Interviewer: The target is the addiction module toxin RelE from Bacillales: MTREEIEQRLNALLSPYNVVIKFGQDAVEDLASYKKEQREEIIALIIKRGIKGPLIKPDGLGDPLHGELHGFTKIKPKKLGLRIVYRPLQNGMIRVEVIAIGPRDKKKVYALAAGRIMEFKKEMDHDR

The starting minibinder has 87 residues: QTAYELLNPKEQKQADEIAELLIKRYVPEADEKEKKLLRNGSLKLMVNGGATGKKTKAYHDDIRLIALIFSIKPESLDDVEEEVVGQ

In silico complex, binder last:
Amino acid sequence: MTREEIEQRLNALLSPYNVVIKFGQDAVEDLASYKKEQREEIIALIIKRGIKGPLIKPDGLGDPLHGELHGFTKIKPKKLGLRIVYRPLQNGMIRVEVIAIGPRDKKKVYALAAGRIMEFKKEMDHDR
Amino acid sequence: QTAYELLNPKEQKQADEIAELLIKRYVPEADEKEKKLLRNGSLKLMVNGGATGKKTKAYHDDIRLIALIFSIKPESLDDVEEEVVGQ
């Protein structure tokens, strides 16, 4: 499945909320590495965060990440052993820019996200 | 072109009825953000299924996704759509 197809599916449900979801290409590949049932659960979690408040606290639900991931936050599903790392940006519309999806253990997903930051920011700036 | 604008008044009413039944039966404590999602989802189900009688891939994908978001069985959402549209 393509980045455009995933984004269109999520964003069709989020348009009334002034929220748009964007994926870095590496995050699309992360998502594609999961089986269909898990991909659907991940997509549902992202939509849920989008409707409930994707900004960093106190304006939204996001607990801030620190260091190299300053400006980023995560979705931490209670029963799944993964994390969804994104940054929220607001300029009229809220953009939820997903950088990494991966396992929670040993901070693997956070290391992935940190290594992706330079190319990810270029991708997201180009998409604006 | 919103999903609402693609529907005639009868179909718009049916989408509203689907949403209200889903709220009442499965998520009676839904907040306004959740209700808004269900209303938008119900319009999409009408566009991709109820209005034409042809339940497309998009219909089934939306059923599955809404069901996951609200922890409802996909069959229950489909049943509510059929109950409303079949009247």
């Amino acid at each position: 499945m393509t980045r455009e197809e995933i984004e269109q599916r999520l964003n069709a449900l989020l348009s009334p909320y002034n929220v748009v979801i964007k994926f870095g290409q590496d995050a699309v590949e992360d998502l594609a590495s999961y089986k269909k049932e898990q991909r659907e659960e991940i997509i549902a979690l992202i939509i849920k965060r989008g409707i409930k408040g994707p900004l960093i606290k106190p304006d939204g639900l996001g607990d801030p990440l620190h260091g190299e991931l300053h400006g980023f936050t995560k979705i931490k599903p209670k029963k799944l052993g993964l994390r969804i790392v994104y940054r929220p940006l607001q300029n009229g519309m809220i953009r939820v820019e997903v950088i990494a999806i991966g396992p929670r253990d040993k901070k693997k997903v956070y290391a992935l996200a940190a290594g992706r930051i330079m190319e990810f920011k270029k991708e997201m700036d180009h998409d604006r | 072109q919103t999903a609402y604008e693609l529907l005639n008044p009868k179909e718009q009413k049916q989408a509203d009825e689907i949403a209200e039944l889903l709220i009442k039966r499965y998520v009676p404590e839904a907040d306004e953000k959740e209700k808004k999602l269900l209303r938008n989802g119900s319009l999409k189900l009408m566009v991709n299924g109820g209005a034409t009688g042809k339940k497309t891939k998009a219909y089934h994908d939306d059923i599955r996704l809404i069901a996951l978001i609200f922890s409802i069985k996909p069959e229950s959402l489909d049943d509510v759509e059929e109950e409303v549209v079949g009247q």

Where do they meet?

Designer: The binder's second and third helices cover a hydrophobic target patch around Leu13, Pro16, Tyr17 and Ile47, bordered by charged residues including Arg9, Glu40 and Lys52. All structures and binding effects here are computed, with no experimental test.

Interviewer: What happens in round one, with binder edits K36I+K44I+L68S?

Designer: Binder Lys36 lies against target Pro16 and Tyr17, hydrogen-bonding to the proline's backbone. Lys44 touches target Leu13, and Leu68 meets target Glu40 and Glu41. Predicted affinity rises sharply, making this the reference, the design that edits build on and are compared with. Ile36 keeps the packing, Ile44 adds target Ala12, and Ser68 makes little contact. Binder Asn40 gains hydrogen bonds to target Leu13 and Ser15. The isoleucines probably suit this nonpolar surface, though no edit can be credited alone.

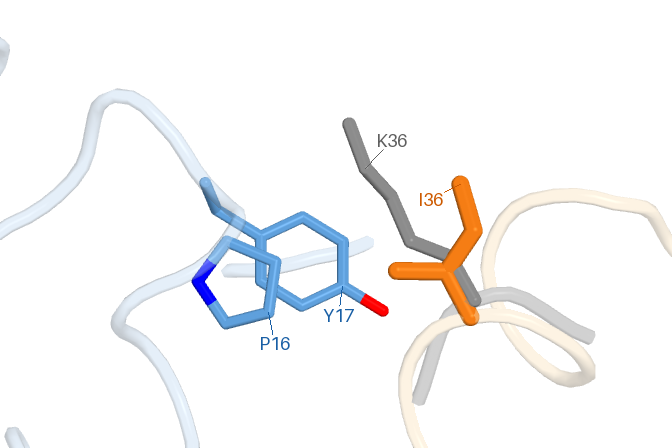
K36I beside target Pro16 and Tyr17, with the old side chain gray, the new one orange and target residues blue. These views use one predicted model apiece and draw its polar contacts as dashes; the description keeps to bonds found in a majority of the models.

Interviewer: And L37F?

Designer: Leu37, in the second helix, nestles among target Leu13, Tyr17 and Ile47. The variant scores far below the reference. Phenylalanine also reaches target Ile51, but binder Asn40, Ile66 and Ile69 lose contacts, suggesting that the ring is too bulky.

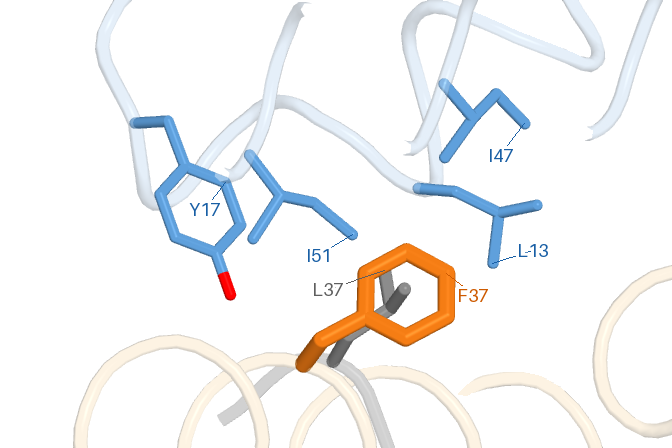
L37F among target Leu13, Tyr17, Ile47 and Ile51.

Interviewer: What about L37A+D61Y+I69Q?

Designer: Besides Leu37, this replaces Asp61, which has a backbone hydrogen bond with target Arg9, and Ile69, which rests on target Ala44, Ile47 and Lys48. Predicted binding is greatly reduced, and no reliable pose emerges. Lost hydrophobic packing on both helices is a plausible cause.

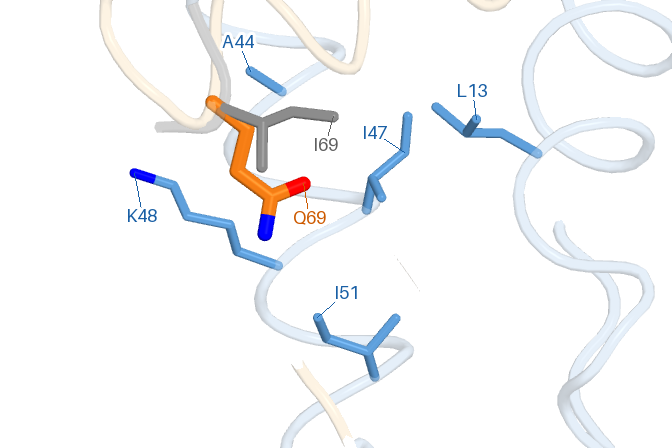
I69Q laid onto the reference's pose, near target Leu13, Ala44, Ile47, Lys48 and Ile51.

Interviewer: How does E81V fare?

Designer: Glu81, in the fourth helix, has no consistent target contact. The variant is a far better predicted binder and becomes the reference. Valine has no steady contact either, so the interface doesn't explain the gain.

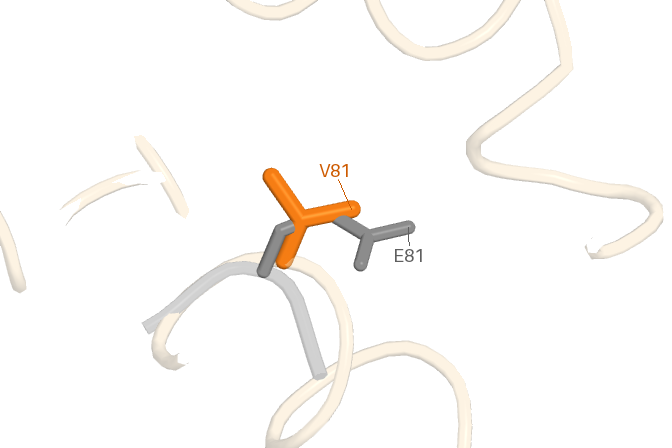
E81V, with no target residue close enough to draw.

Interviewer: And D61E?

Designer: Asp61, in the third helix, has that backbone bond with target Arg9. Predicted binding is essentially unchanged, so aspartate stays. Glutamate preserves both bond and charge, which may be why.

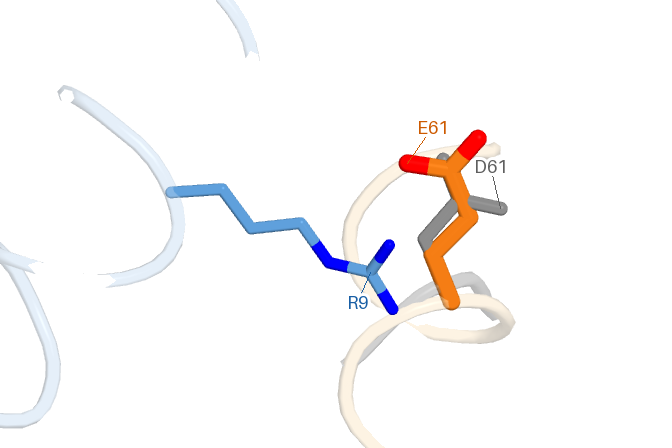
D61E beside target Arg9.

Interviewer: What does K33G do?

Designer: Lys33 makes a backbone hydrogen bond with target Tyr17. Predicted affinity falls steeply. The bond survives, so the contacts offer no explanation, but flexible glycine may destabilize the second helix.

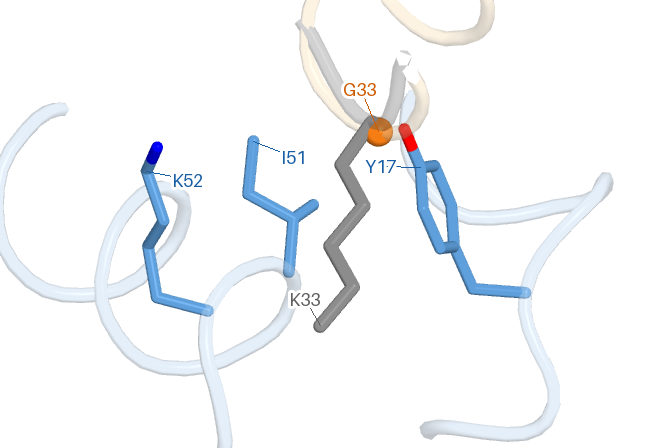
K33G near target Tyr17, Ile51 and Lys52.

Interviewer: And K33R?

Designer: Replacing the same lysine with arginine gives a poorer predicted binder. Arg33 keeps the bond with target Tyr17 and adds another to the backbone of target Ile51. The cause is unclear, but an extra hydrogen bond evidently guarantees nothing.

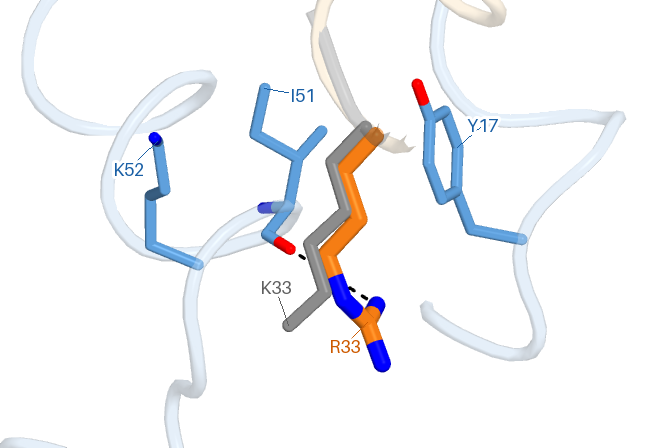
K33R near target Tyr17, Ile51 and Lys52.

Interviewer: What about I36W?

Designer: Ile36 covers target Pro16 and Tyr17. This round scores far below the reference. Tryptophan touches both, but binder Asn40 loses its bond to target Ser15, perhaps displaced by the large ring a helical turn away.

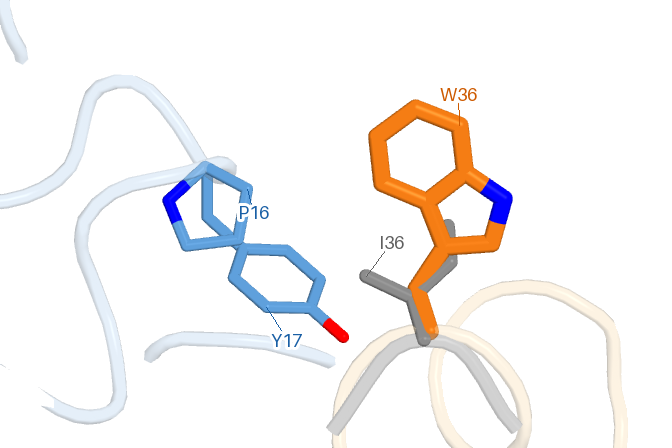
I36W against target Pro16 and Tyr17.

Interviewer: How does E34K+I44K+D61L compare?

Designer: Glu34 forms a salt bridge with target Lys52, Ile44 contacts target Ala12 and Leu13, and Asp61 bonds with target Arg9. Predicted affinity falls sharply, leaving the binder's placement uncertain. Lys34 may repel the target lysine, and Lys44 returns charge to a nonpolar patch, but the edits' effects can't be separated.

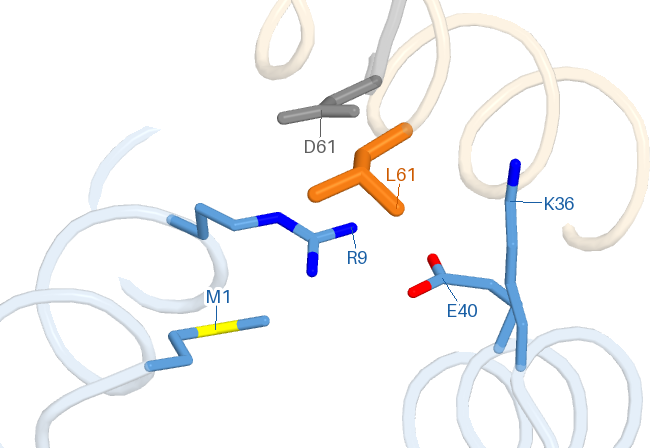
D61L with target Met1, Arg9, Lys36 and Glu40.

Interviewer: And L37H+D61P+R64L?

Designer: Leu37 fills the hydrophobic patch, Asp61 meets target Arg9, and Arg64 sits near the similarly charged target Lys36. This is a much poorer predicted binder, with no dependable docking. Histidine may be too polar for the patch, and proline could distort the third helix.

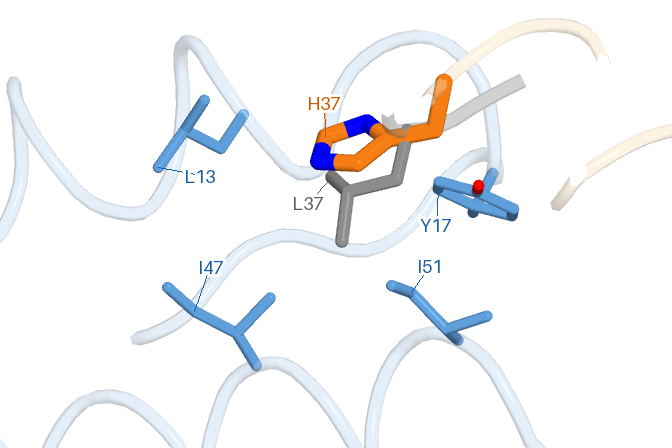
L37H with target Leu13, Tyr17, Ile47 and Ile51.

Interviewer: What happens with G41I?

Designer: Gly41, in the second helix, only grazes target Leu13. Predicted binding is reduced. Isoleucine presses against that leucine, but binder Leu37 loses its packing with target Tyr17, and Asn40 its bond to target Ser15. The added bulk probably shifts the helix.

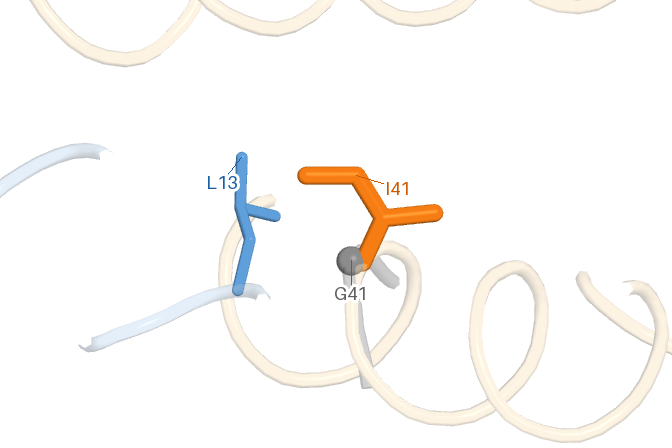
G41I beside target Leu13.

Interviewer: And N40F?

Designer: Asn40 hydrogen-bonds to target Ser15 and the backbone of Ala12 and Leu13, and touches Pro16. The variant scores below the reference. Phenylalanine lies against target Leu13, Ser15 and Pro16, but its ring cannot supply those bonds, which likely explains the loss.

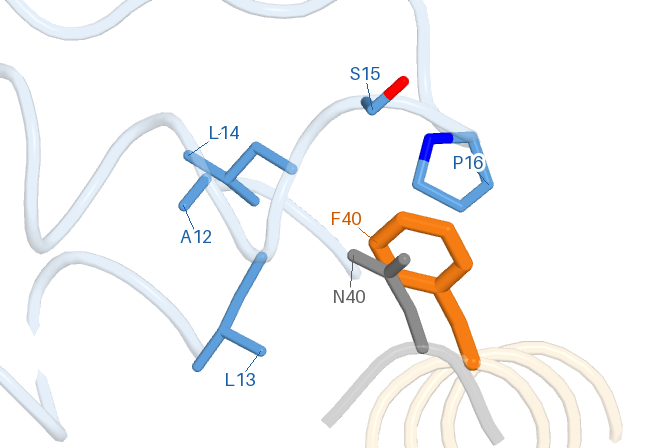
N40F with target Ala12, Leu13, Leu14, Ser15 and Pro16.

Interviewer: What about G41L?

Designer: Again the glycine skimming target Leu13 is replaced, and predicted affinity falls a long way. Leu41 contacts that residue, and binder Asp61 gains a salt bridge with target Lys36, but binder Ile36, Leu37 and Asn40 all lose contacts. As with isoleucine, room seems to be lacking.

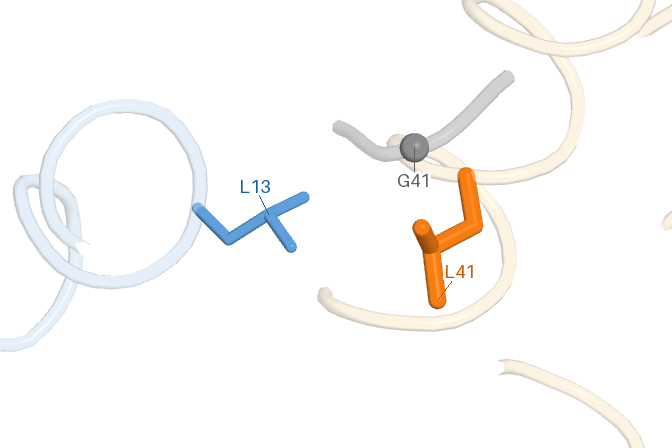
G41L beside target Leu13.

Interviewer: How does D62N+R64T+I66M do?

Designer: Asp62 forms a salt bridge with target Arg9, Arg64 lies near target Lys36, and Ile66 touches target Leu13. The variant scores about level with the reference and isn't kept. Thr64 meets target Glu40, while the bridge and the packing at position 66 disappear. Either these contacts matter little or the changes offset each other.

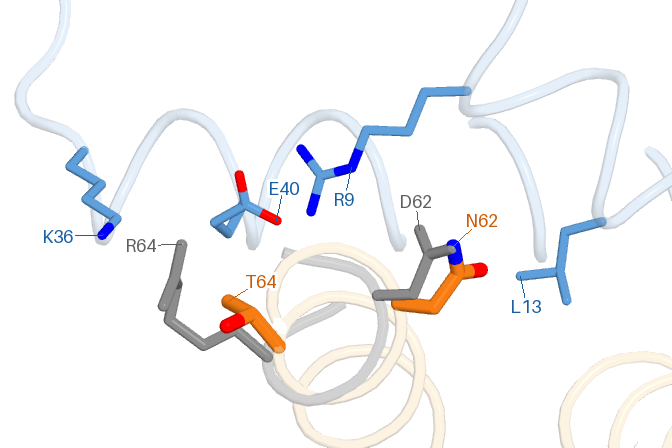
R64T and D62N with target Arg9, Leu13, Lys36 and Glu40.

Interviewer: And R64Y alone?

Designer: This removes the positive charge near target Lys36. Predicted binding is about unchanged, so arginine remains. Tyrosine leans on target Glu40, apparently to little effect.

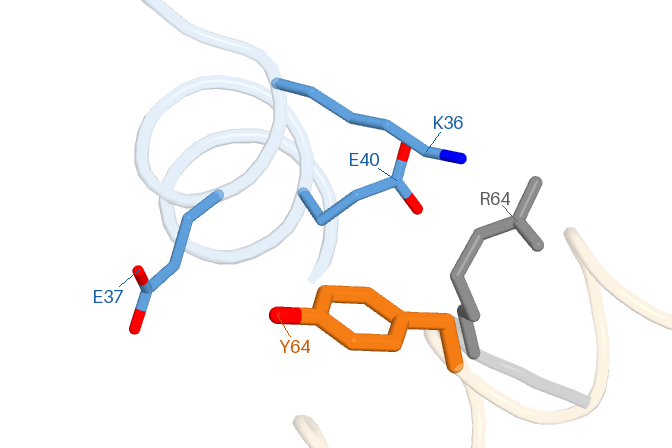
R64Y near target Lys36, Glu37 and Glu40.

Interviewer: What does R64E do?

Designer: It reverses the charge beside target Lys36. Predicted affinity holds roughly steady, and the reference stands. Glutamate merely brushes target Glu40 and gains no salt bridge, suggesting that charge here matters little.

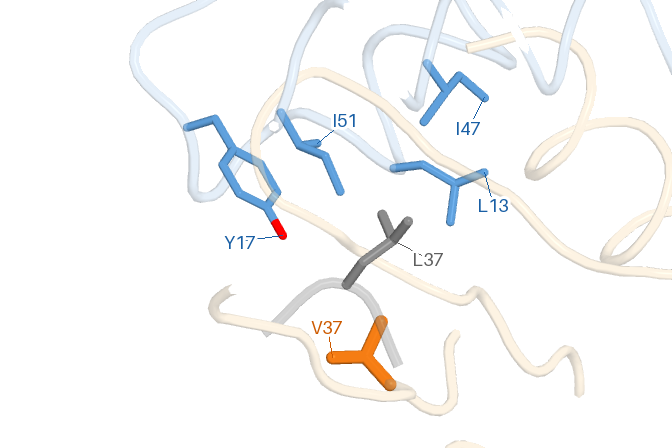
L37V laid onto the reference's pose, among target Leu13, Tyr17, Ile47 and Ile51.

Interviewer: And D31Q+E34W+L37V, the round that falls between those arginine edits?

Designer: Asp31, in a loop, and Glu34 both form salt bridges with target Lys52, while Leu37 contacts target Leu13, Tyr17 and Ile47. Predicted binding is greatly reduced, and no trustworthy pose results. Removing the acids while shortening the leucine probably costs both charge pairing and packing. Like R64E, it leaves the reference in place.

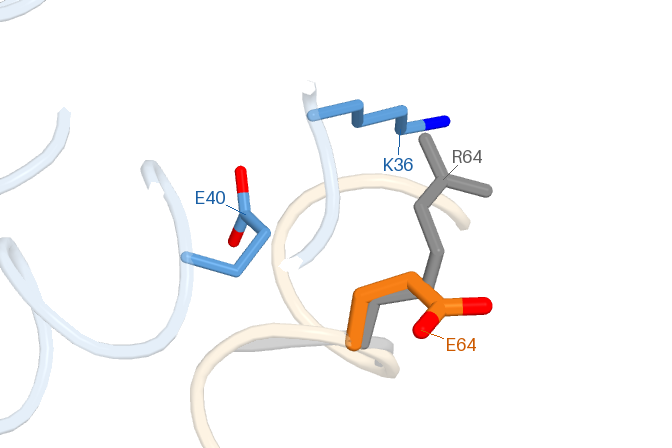
R64E near target Lys36 and Glu40.

Interviewer: What about S68V?

Designer: Ser68, in the third helix, scarcely reaches target Glu40, Glu41 and Ala44. Predicted binding is improved, and this becomes the reference. Valine settles against all of them, its methyl groups probably suiting the alanine and the glutamates' nonpolar stems.

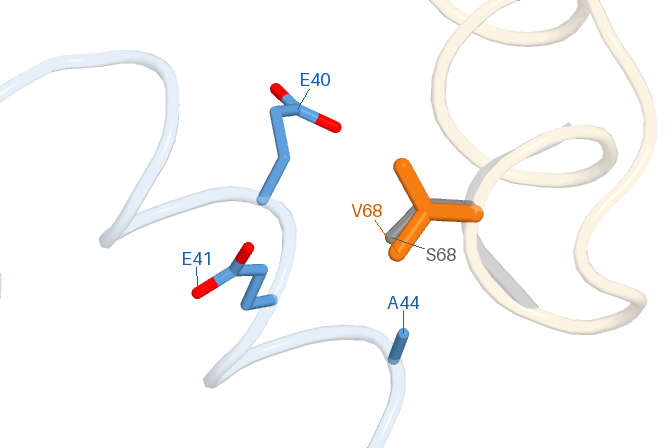
S68V against target Glu40, Glu41 and Ala44.

Interviewer: Which design ranks highest overall?

Designer: The one carrying K36I+K44I+L68V+E81V, which scores far above the start and has a confidently modeled interface: QTAYELLNPKEQKQADEIAELLIKRYVPEADEKEKILLRNGSLILMVNGGATGKKTKAYHDDIRLIAVIFSIKPESLDDVVEEVVGQ

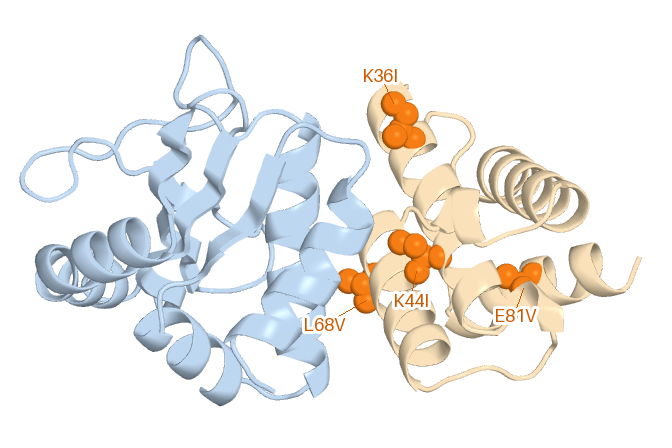
The final complex, with the target pale blue, the binder pale orange and side chains that differ from the start as orange spheres.

Interviewer: What does this target want from a binder?

Designer: The predictions favor medium-sized aliphatic side chains along the binder's second helix: Ile36 on target Pro16 and Tyr17, Leu37 among target Leu13, Tyr17 and Ile47, and Ile44 on target Ala12 and Leu13. Between them, Asn40 supplies hydrogen bonds and Gly41 leaves room. On the third helix, Leu65, Val68 and Ile69 cover the target helix around Ala44, while at the rim Asp31 and Glu34 pair with target Lys52.

They also favor binder Lys33 and Val81, for reasons the contacts don't reveal, and tolerate varied chemistry at position 64. They disfavor large aromatics at 36, 37 and 40, bulk at 41, and combinations that strip hydrophobic packing along with the acids facing target Lys52.